# Mutating a nanobody against a MoaD/ThiS family protein

The target is a MoaD/ThiS family protein from an Aerophobetes bacterium.

Target sequence: MPEVLVKFYAGLKEKIGKSEVAVKANNPKEAIDALKYKLGDNFSRWVLGKDGLIKDHYVFLVNEQIVNKENLNTKKLKEGDILHIFPPIAGG

Starting nanobody, numbered sequentially along the chain: QVQLVESGGGLVQAGGSLRLSCAASGFTSNILMMRWYRQAPGKEREWVAAIFVPYGVTYYADSVKGRFTISRDNAKNTVYLQMNSLKPEDTAVYYCNVAQLLPSGRIEDYWGQGTQVTVSA

Computed backbone of the complex, before any changes:
């Protein structure tokens, strides 16, 4: 499994207490699962809803490419990829 | 009505510099990404640089790292591409692209019409 760097931004970075974490994963869905294991509720309570699904309006990028929620389990990751996690963007 | 207007292209000698601009207007929702692509004659369009607007995070294709800089004017909804140390291989039509987050949660792309950059030996 490729090793990827996960970066957190804005309020998510502050709530987790880290700006980045390395995980091994074949796709962003597996990376999120690895983060649940590694960081526990400190990650899960801010990113996942009560249904266990990713909260609305979270934005995911693999390097420069936006990845919609329905494609998280099909987007292939490569060694050295960067997975960016942005919390919901407030208007104004 | 959404409009993207590129400017700043032209003819320049190798080693020279150009600064491209893309003025964005008519957007009613959050802009997530502003990007530059280019297409050389007979080739497929390729990605060049991007900026994630809310947080100012920048990305570059390997072929332009260290030579090109993407930036944004927060007051004007304008994105720039500073192109230094230009090579004949950089000759292409350069396109501005904007990704917008719609209220539905879907992401929609918009494209400009392009500006020509020609780099002579």
């Amino acid at each position: 499994m490729p090793e990827v760097l996960v970066k957190f931004y804005a309020g998510l970075k502050e709530k987790i207490g880290k700006s980045e974490v390395a995980v091994k994963a074949n796709n962003p869905k597996e990376a999120i699962d690895a983060l649940k294991y590694k960081l526990g509720d400190n990650f899960s309570r801010w990113v996942l809803g009560k249904d266990g699904l990713i909260k609305d309006h979270y934005v995911f990028l693999v390097n420069e490419q936006i990845v919609n929620k329905e494609n998280l389990n099909t987007k292939k990751l490569k060694e050295g990829d960067i997975l960016h996690i942005f919390p919901p963007i407030a208007g104004g | 009505q959404v409009q993207l207007v590129e400017s700043g292209g032209g003819l320049v000698q190798a080693g020279g510099s150009l600064r491209l601009s893309c003025a964005a207007s008519g957007f009613t929702s959050n802009i997530l990404m502003m990007r530059w692509y280019r297409q050389a004659p007979g080739k497929e369009r390729e990605w060049v640089a991007a900026i994630f607007v809310p947080y100012g995070v920048t990305y570059y294709a390997d072929s332009v790292k260290g030579r090109f800089t993407i930036s944004r004017d927060n007051a004007k909804n304008t994105v720039y591409l500073q192109m230094n140390s230009l090579k004949p291989e950089d000759t292409a039509v350069y396109y501005c692209n904007v990704a917008q987050l719609l209220p539905s949660g879907r992401i929609e792309d918009y494209w400009g019409q392009g500006t020509q950059v020609t780099v002579s030996a």

Every structure and every effect on binding below came from a prediction model and its scoring of the interface, and none was measured.

## Step 1: R35G + Y55L + Y59V

In the nanobody's CDR1, Arg35 grazed the target's Glu64 and Ile66. In CDR2, Tyr55 lay against target Tyr9, Ala10 and Phe86, and Tyr59 against Leu61, Glu64 and His84.

The variant was inferior to the starting design by the score and was dropped. The model could not place it reliably. Shrinking three side chains probably removed too much contact surface, though no single mutation can be blamed.

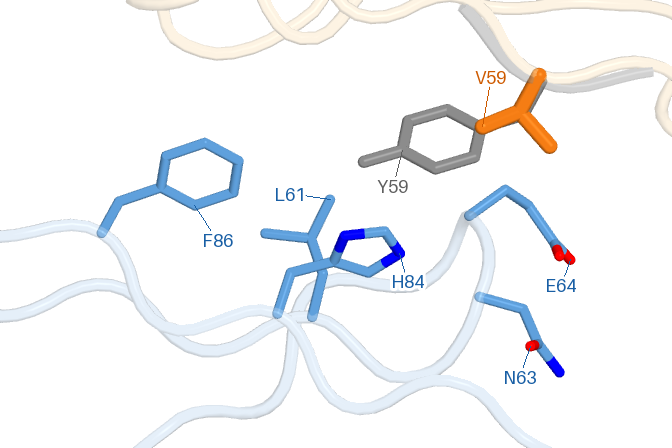
Y59V laid onto the earlier design's pose near target Leu61, Glu64 and His84, with the old side chain gray, the new one orange and target residues blue. These views use one predicted model apiece and draw its polar contacts as dashes; the text goes by what most predictions agree on, which may be fewer bonds.

## Step 2: N30G + M33Y + P103G

Met33 in CDR1 rested on the target's Leu61 and Ile66. Asn30 (CDR1) and Pro103 (CDR3) only brushed target Ile89 and His57, respectively.

By the score, this combination was also inferior to the start, and its binding position was uncertain. Tyrosine may have crowded position 33, or the glycines may have loosened the loops.

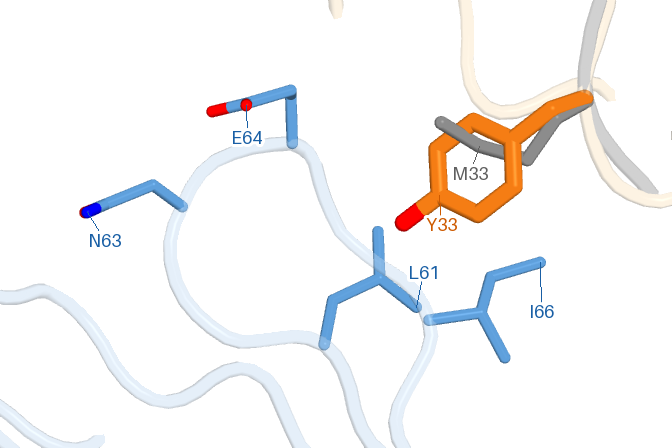
M33Y laid onto the earlier design's pose beside target Leu61 and Ile66.

## Step 3: Y59Q

This mutation replaced only the CDR2 tyrosine that covered target Leu61, Glu64 and His84.

The score came out about level, so the starting design stayed. Gln59 hydrogen-bonded to the target's His84 and Asn63 backbone. Those bonds plausibly made up for the lost ring packing, suggesting a site that accepts polar as well as nonpolar contact.

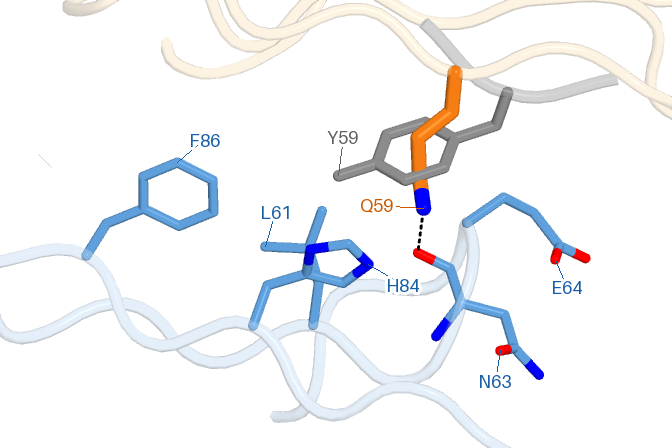
Y59Q near target Leu61, Asn63 and His84.

## Step 4: F52Y + Y59W + G105Q

Phe52 in CDR2 sat on the target's strand residues Val59, Leu61 and Phe86, and Tyr59 on Leu61, Glu64 and His84. Gly105 in CDR3 hardly reached target His57.

Superior by the score, this variant became the best design so far. Tyr52 kept the same partners, Trp59 spanned target Leu61, His84 and Phe86, and Gln105 packed against His57 and hydrogen-bonded to it. The nanobody's Arg35 and Tyr55 gained hydrogen bonds to the backbone of target Glu64 and Pro87, respectively, while its Leu32 lost contact with Ile89. Broader coverage by the larger side chains may have helped, but this step alone could not apportion credit.

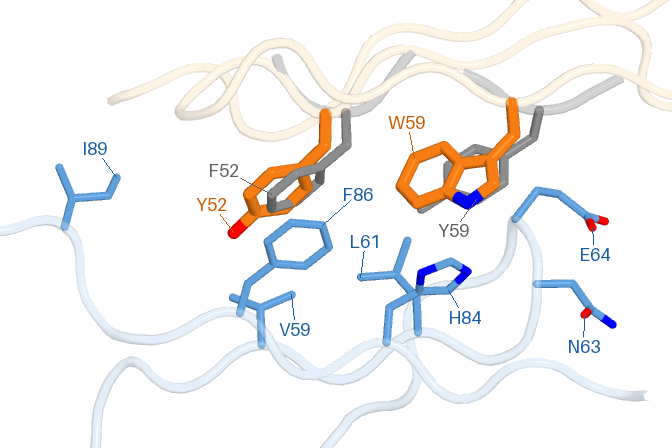
Y59W and F52Y with target Val59, Leu61, His84 and Phe86.

## Step 5: Y52R

The nanobody's new Tyr52 lay across target Val59, Leu61 and Phe86.

Arginine scored roughly even with the best design so far and was not adopted. It still touched Val59 and Phe86, although the Leu61 contact and two hydrogen bonds elsewhere disappeared. Its long hydrocarbon stem and flat, polar tip may have imitated tyrosine well enough.

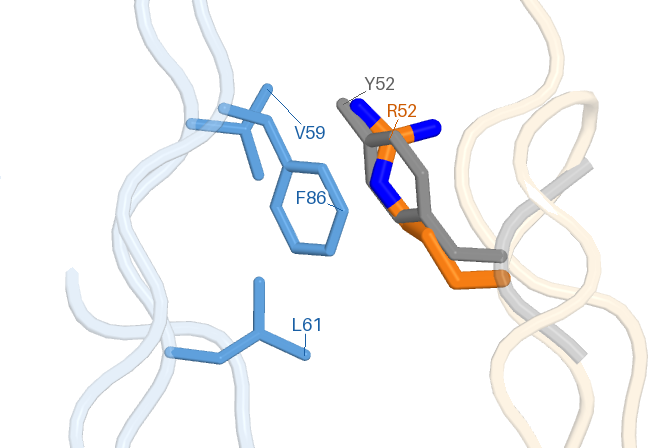
Y52R over target Val59, Leu61 and Phe86.

## Step 6: Y55E

Tyr55 in CDR2 pressed against target Ala10, Phe86 and Pro87, and hydrogen-bonded to the backbone of Pro87 and Pro88.

The score rated glutamate inferior. Glu55 kept Ala10 and Phe86 but lost the Pro87 packing and both hydrogen bonds. A carboxylate is probably a poor match for this patch, since it is costly to bury and cannot donate hydrogen bonds to backbone carbonyls.

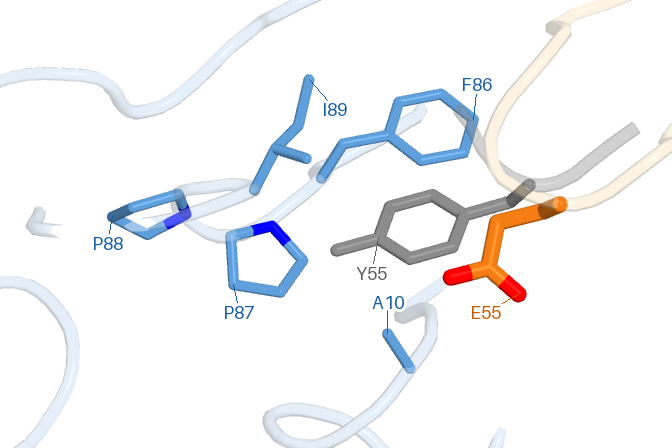
Y55E beside target Ala10, Phe86, Pro87 and Pro88.

## Step 7: P54R

Pro54, one place earlier in CDR2, leaned on the target's Ile89.

This mutation proved inferior by the score. Arg54 still reached Ile89, and CDR3 picked up contacts with target Asp56 and Asn68, but the nanobody's Tyr55 lost its hold on Pro87 and Pro88. Proline restricts the backbone, so it may have been keeping the loop in a useful shape.

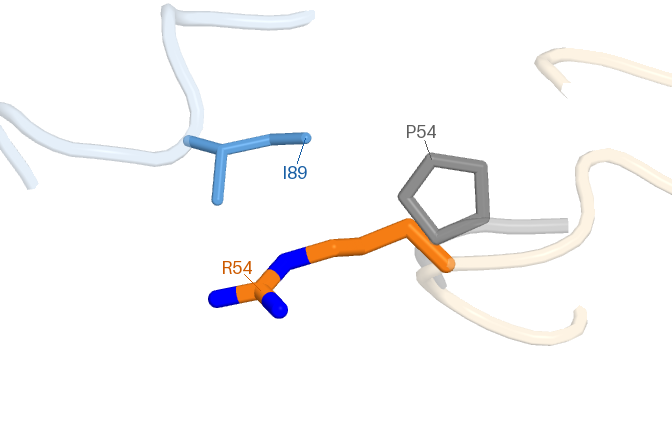
P54R next to target Ile89.

## Step 8: Y55F

This mutation removed the hydroxyl from the nanobody's Tyr55, which touched target Ala10, Phe86 and Pro87 and bonded to the backbone of Pro87 and Pro88.

The result was superior by the score, and Phe55 was carried forward. It kept all three packing partners and made neither hydrogen bond. The ring was apparently what mattered, and the bonds may not have repaid the cost of taking the hydroxyl out of water.

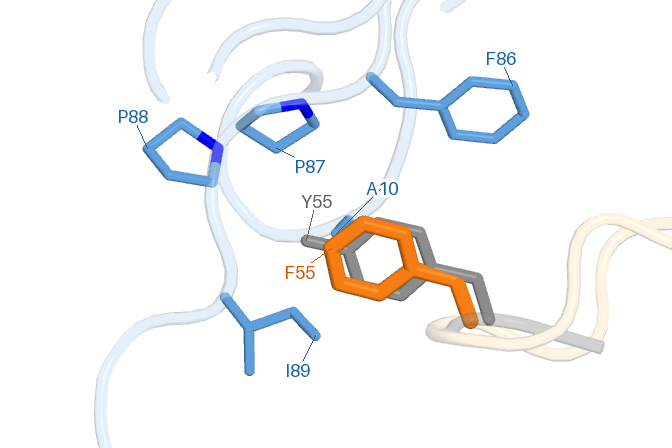
Y55F among target Ala10, Phe86, Pro87 and Pro88.

## Step 9: Y52F + F55Y + W59T

All three positions lay in CDR2. Tyr52 now touched target Val59 and Phe86, and Phe55 touched Ala10, Phe86 and Pro87. Trp59 covered Leu61, Asn63, His84 and Phe86, with hydrogen bonds to His84 and the Asn63 backbone.

The variant was far inferior by the score, and no dependable complex emerged. Trading the broad indole for a small threonine was a likely cause, but F55Y also undid the previous gain, and Y52F may have contributed.

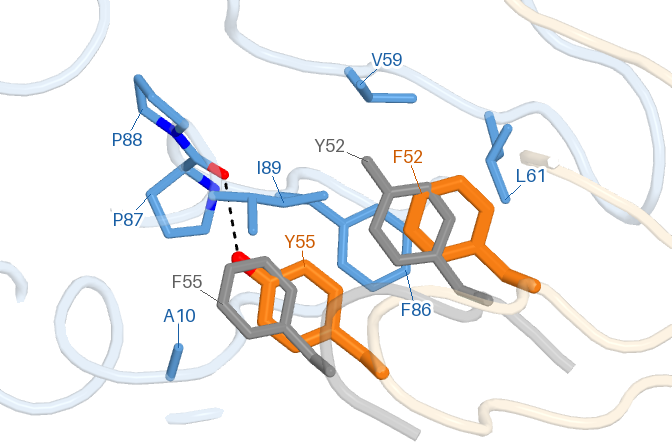
F55Y and Y52F with target Ala10, Val59, Phe86 and Pro87.

## Step 10: Y52A

Here the nanobody's Tyr52, resting on target Val59 and Phe86, was cut back to a methyl group.

By the score, alanine was far inferior, and the model found no convincing placement for the nanobody. Since arginine had been tolerated, the position seemed to need bulk more than an aromatic ring as such.

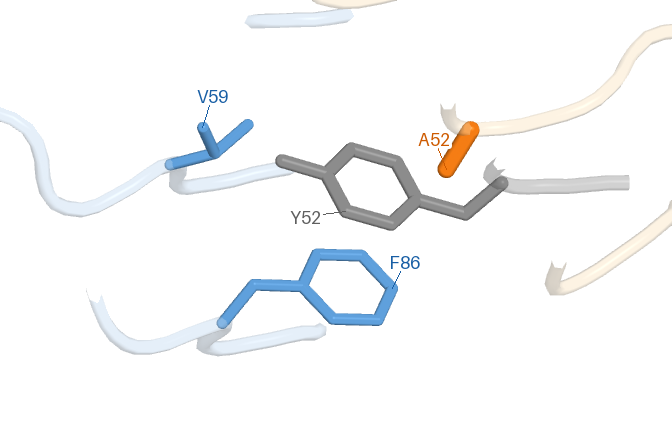
Y52A facing target Val59 and Phe86.

## Step 11: L32M

Leu32 in CDR1 had only a glancing contact with target Ile66.

Methionine was inferior by the score. It skimmed target Val59 and Ile66, while in CDR3 Arg106 gained a salt bridge to target Glu70 and Ile107 a backbone hydrogen bond with Asn68. These added contacts did not explain the decline.

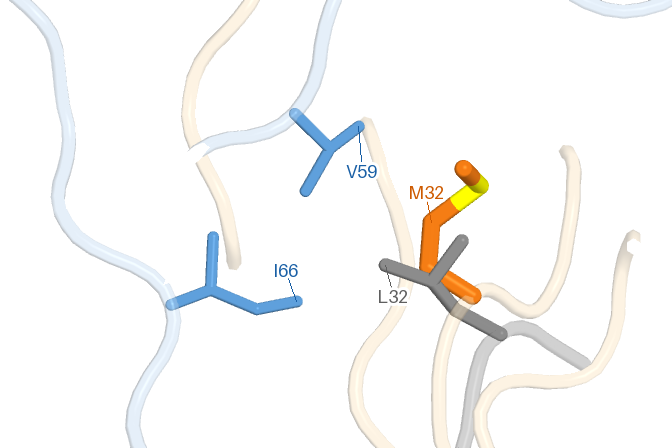
L32M near target Val59 and Ile66.

## Step 12: R35F + Y52L + P54N

The nanobody's Arg35 lay along target Glu64 and hydrogen-bonded to its backbone. Tyr52 sat on target Val59 and Phe86, and Pro54 on Ile89.

The score put this set far below the best design so far, with no trustworthy binding position. It removed a hydrogen-bond donor, shortened residue 52 and freed the CDR2 backbone, any of which could have hurt.

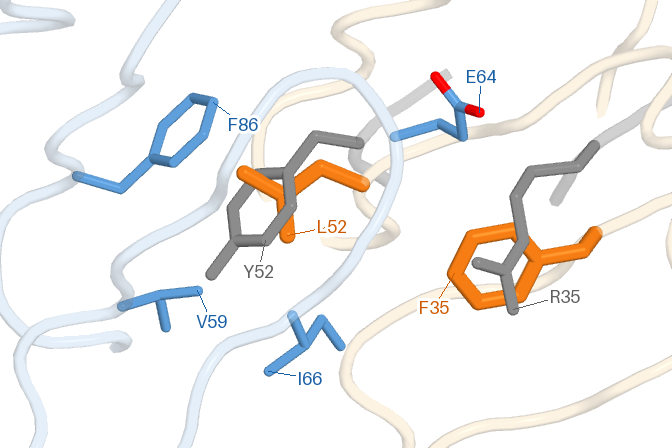
R35F and Y52L with target Val59, Glu64, Ile66 and Phe86.

## Step 13: Y52F

This time the nanobody's Tyr52, on target Val59 and Phe86, reverted to phenylalanine alone.

The reversion was inferior by the score. Phe52 touched the same two residues, so the contacts offered no explanation. The result did suggest that F52Y had contributed in step 4. Together with the arginine and alanine results, it pointed to a preference for a large side chain with a polar end.

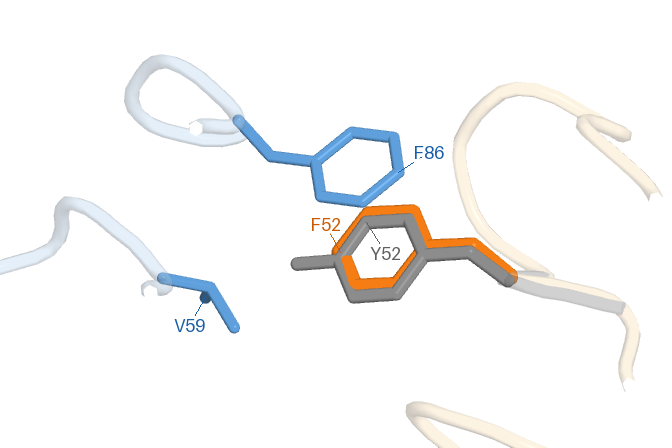
Y52F against target Val59 and Phe86.

## Step 14: F55L

Phe55 in CDR2 bridged the target's Ala10, Phe86 and Pro87.

Leucine came out inferior by the score, retaining only the Phe86 contact. Being hydrophobic was evidently not enough. A flat ring probably spanned this patch in a way that a shorter, branched side chain could not.

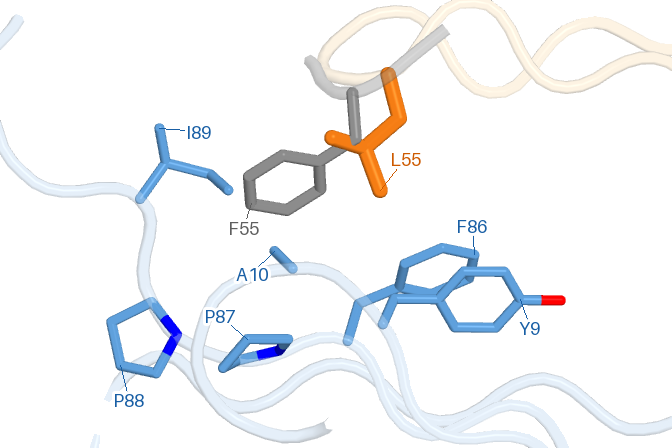
F55L beside target Ala10, Phe86 and Pro87.

## Step 15: M33L

Met33 in CDR1 was in contact with target Leu61, Glu64 and Ile66.

Leucine was far superior by the score, and this variant became the best design so far. Leu33 touched just Leu61 and Ile66. Around it, the nanobody's framework Tyr37 gained a hydrogen bond to target Gln65, Tyr52 regained Leu61, and Leu101 in CDR3 settled on Ile66. The more compact, less flexible leucine may have fitted the two aliphatic target residues more snugly and let its neighbours close in.

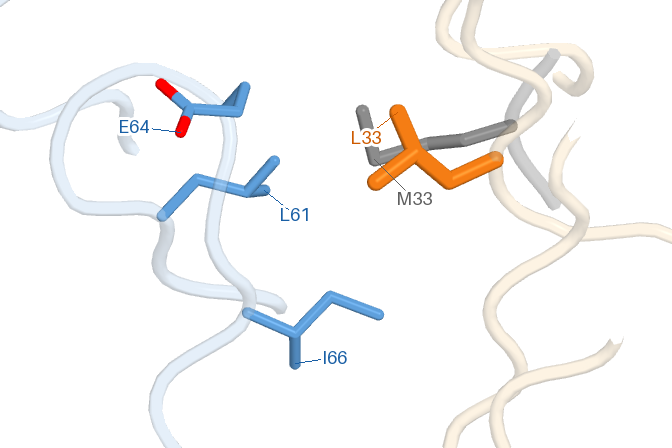
M33L with target Leu61, Glu64 and Ile66.

## Step 16: P54L

The nanobody's Pro54 still rested on target Ile89.

On the score, leucine was far inferior. It kept the Ile89 contact, but the nanobody's Tyr52 lost target Leu61, and Gln105 lost its packing on Asn68 and its hydrogen bond to the Lys69 backbone. A charged and a hydrophobic replacement had now both scored lower while touching Ile89, which supported the idea that proline's value lay in shaping the loop.

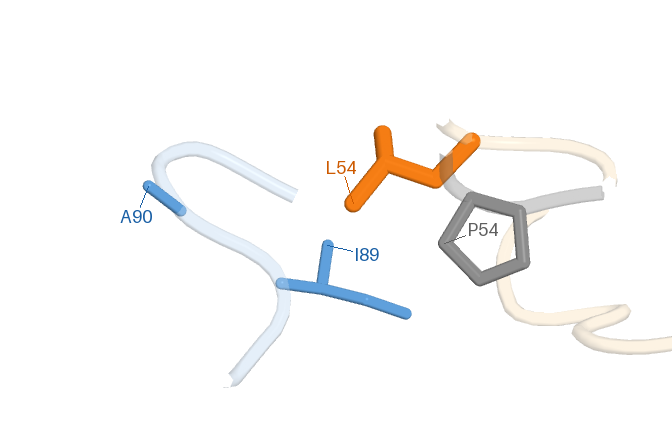
P54L near target Ile89 and Ala90.

## Step 17: A99F

Ala99 in CDR3 made only slight contact with target Ile66.

The larger residue was inferior by the score. Phe99 did pack against Ile66, and the nanobody's Gln105 gained a hydrogen bond to target His57. However, Leu101 lost Ile66, Tyr52 lost Leu61, and Gln105 lost its backbone bond with Asn68. The ring probably wedged into an area that was already well filled.

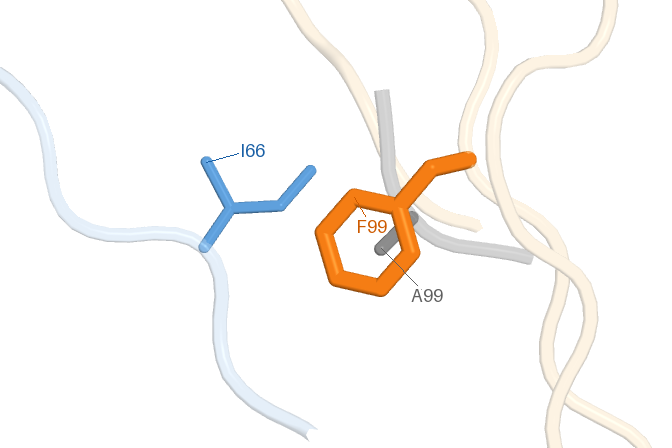
A99F beside target Ile66.

## Step 18: W59Y

Trp59 in CDR2 covered target Leu61, Asn63, His84 and Phe86 and hydrogen-bonded to the Asn63 backbone.

Going back to tyrosine was far inferior by the score. Tyr59 reached only Leu61 and His84. The nanobody's Tyr37, Leu101 and Gln105 also lost interactions with target Gln65, Ile66 and Asn68, respectively. Tryptophan seemed to combine the ring packing of tyrosine with a backbone hydrogen bond like the one glutamine made in step 3.

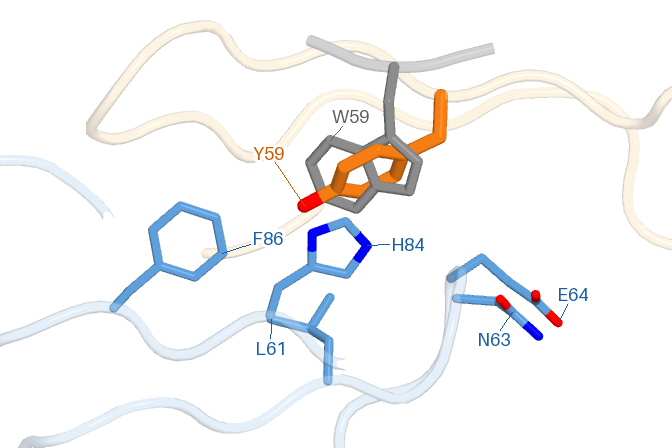
W59Y with target Leu61, Asn63, His84 and Phe86.

## The resulting design and what the target wants

The best design overall came from step 15 and carried M33L + F52Y + Y55F + Y59W + G105Q. It was far superior to the start by the score, with a confidently predicted interface.

Final sequence: QVQLVESGGGLVQAGGSLRLSCAASGFTSNILLMRWYRQAPGKEREWVAAIYVPFGVTWYADSVKGRFTISRDNAKNTVYLQMNSLKPEDTAVYYCNVAQLLPSQRIEDYWGQGTQVTVSA

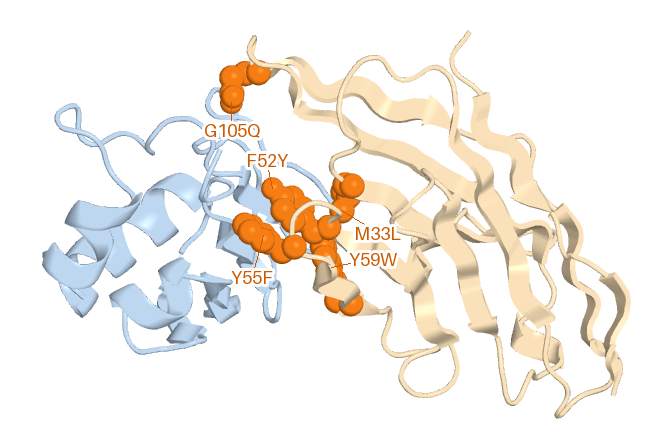
The whole final complex, with the target pale blue, the nanobody pale orange and the side chains that differ from the start as orange spheres.

The predictions favor close coverage of the target's hydrophobic strand residues Val59, Leu61 and Phe86, along with neighbouring Ile66. CDR2 supplied much of it. Position 59 did best with tryptophan, which packed broadly and bonded to the target's backbone. Position 52 preferred a large side chain with a polar end, either tyrosine or, in the one design where it was tried, arginine. Position 55 preferred phenylalanine against target Ala10, Phe86 and Pro87, and position 54 preferred proline. In CDR1, leucine at 33 suited target Leu61 and Ile66.

Around that core, the model placed the nanobody's Arg35 and Trp47 on target Glu64, Tyr37 at Gln65, Val57 on Tyr9 and Phe86, Leu101 and Ile107 on Ile66, and Gln105 along Asn68 and Lys69. None of these was mutated alone, so their individual worth, including that of G105Q, remains uncertain.

For predicted binding, the changes to avoid are shrinking nanobody residues 52 or 59, replacing Pro54, putting a charge or a smaller side chain at 55, swapping Leu32 for methionine, and adding a bulky ring at 99. Extra hydrogen bonds and salt bridges did not guarantee a better score, and the predictions more often favored a well-fitted hydrophobic core.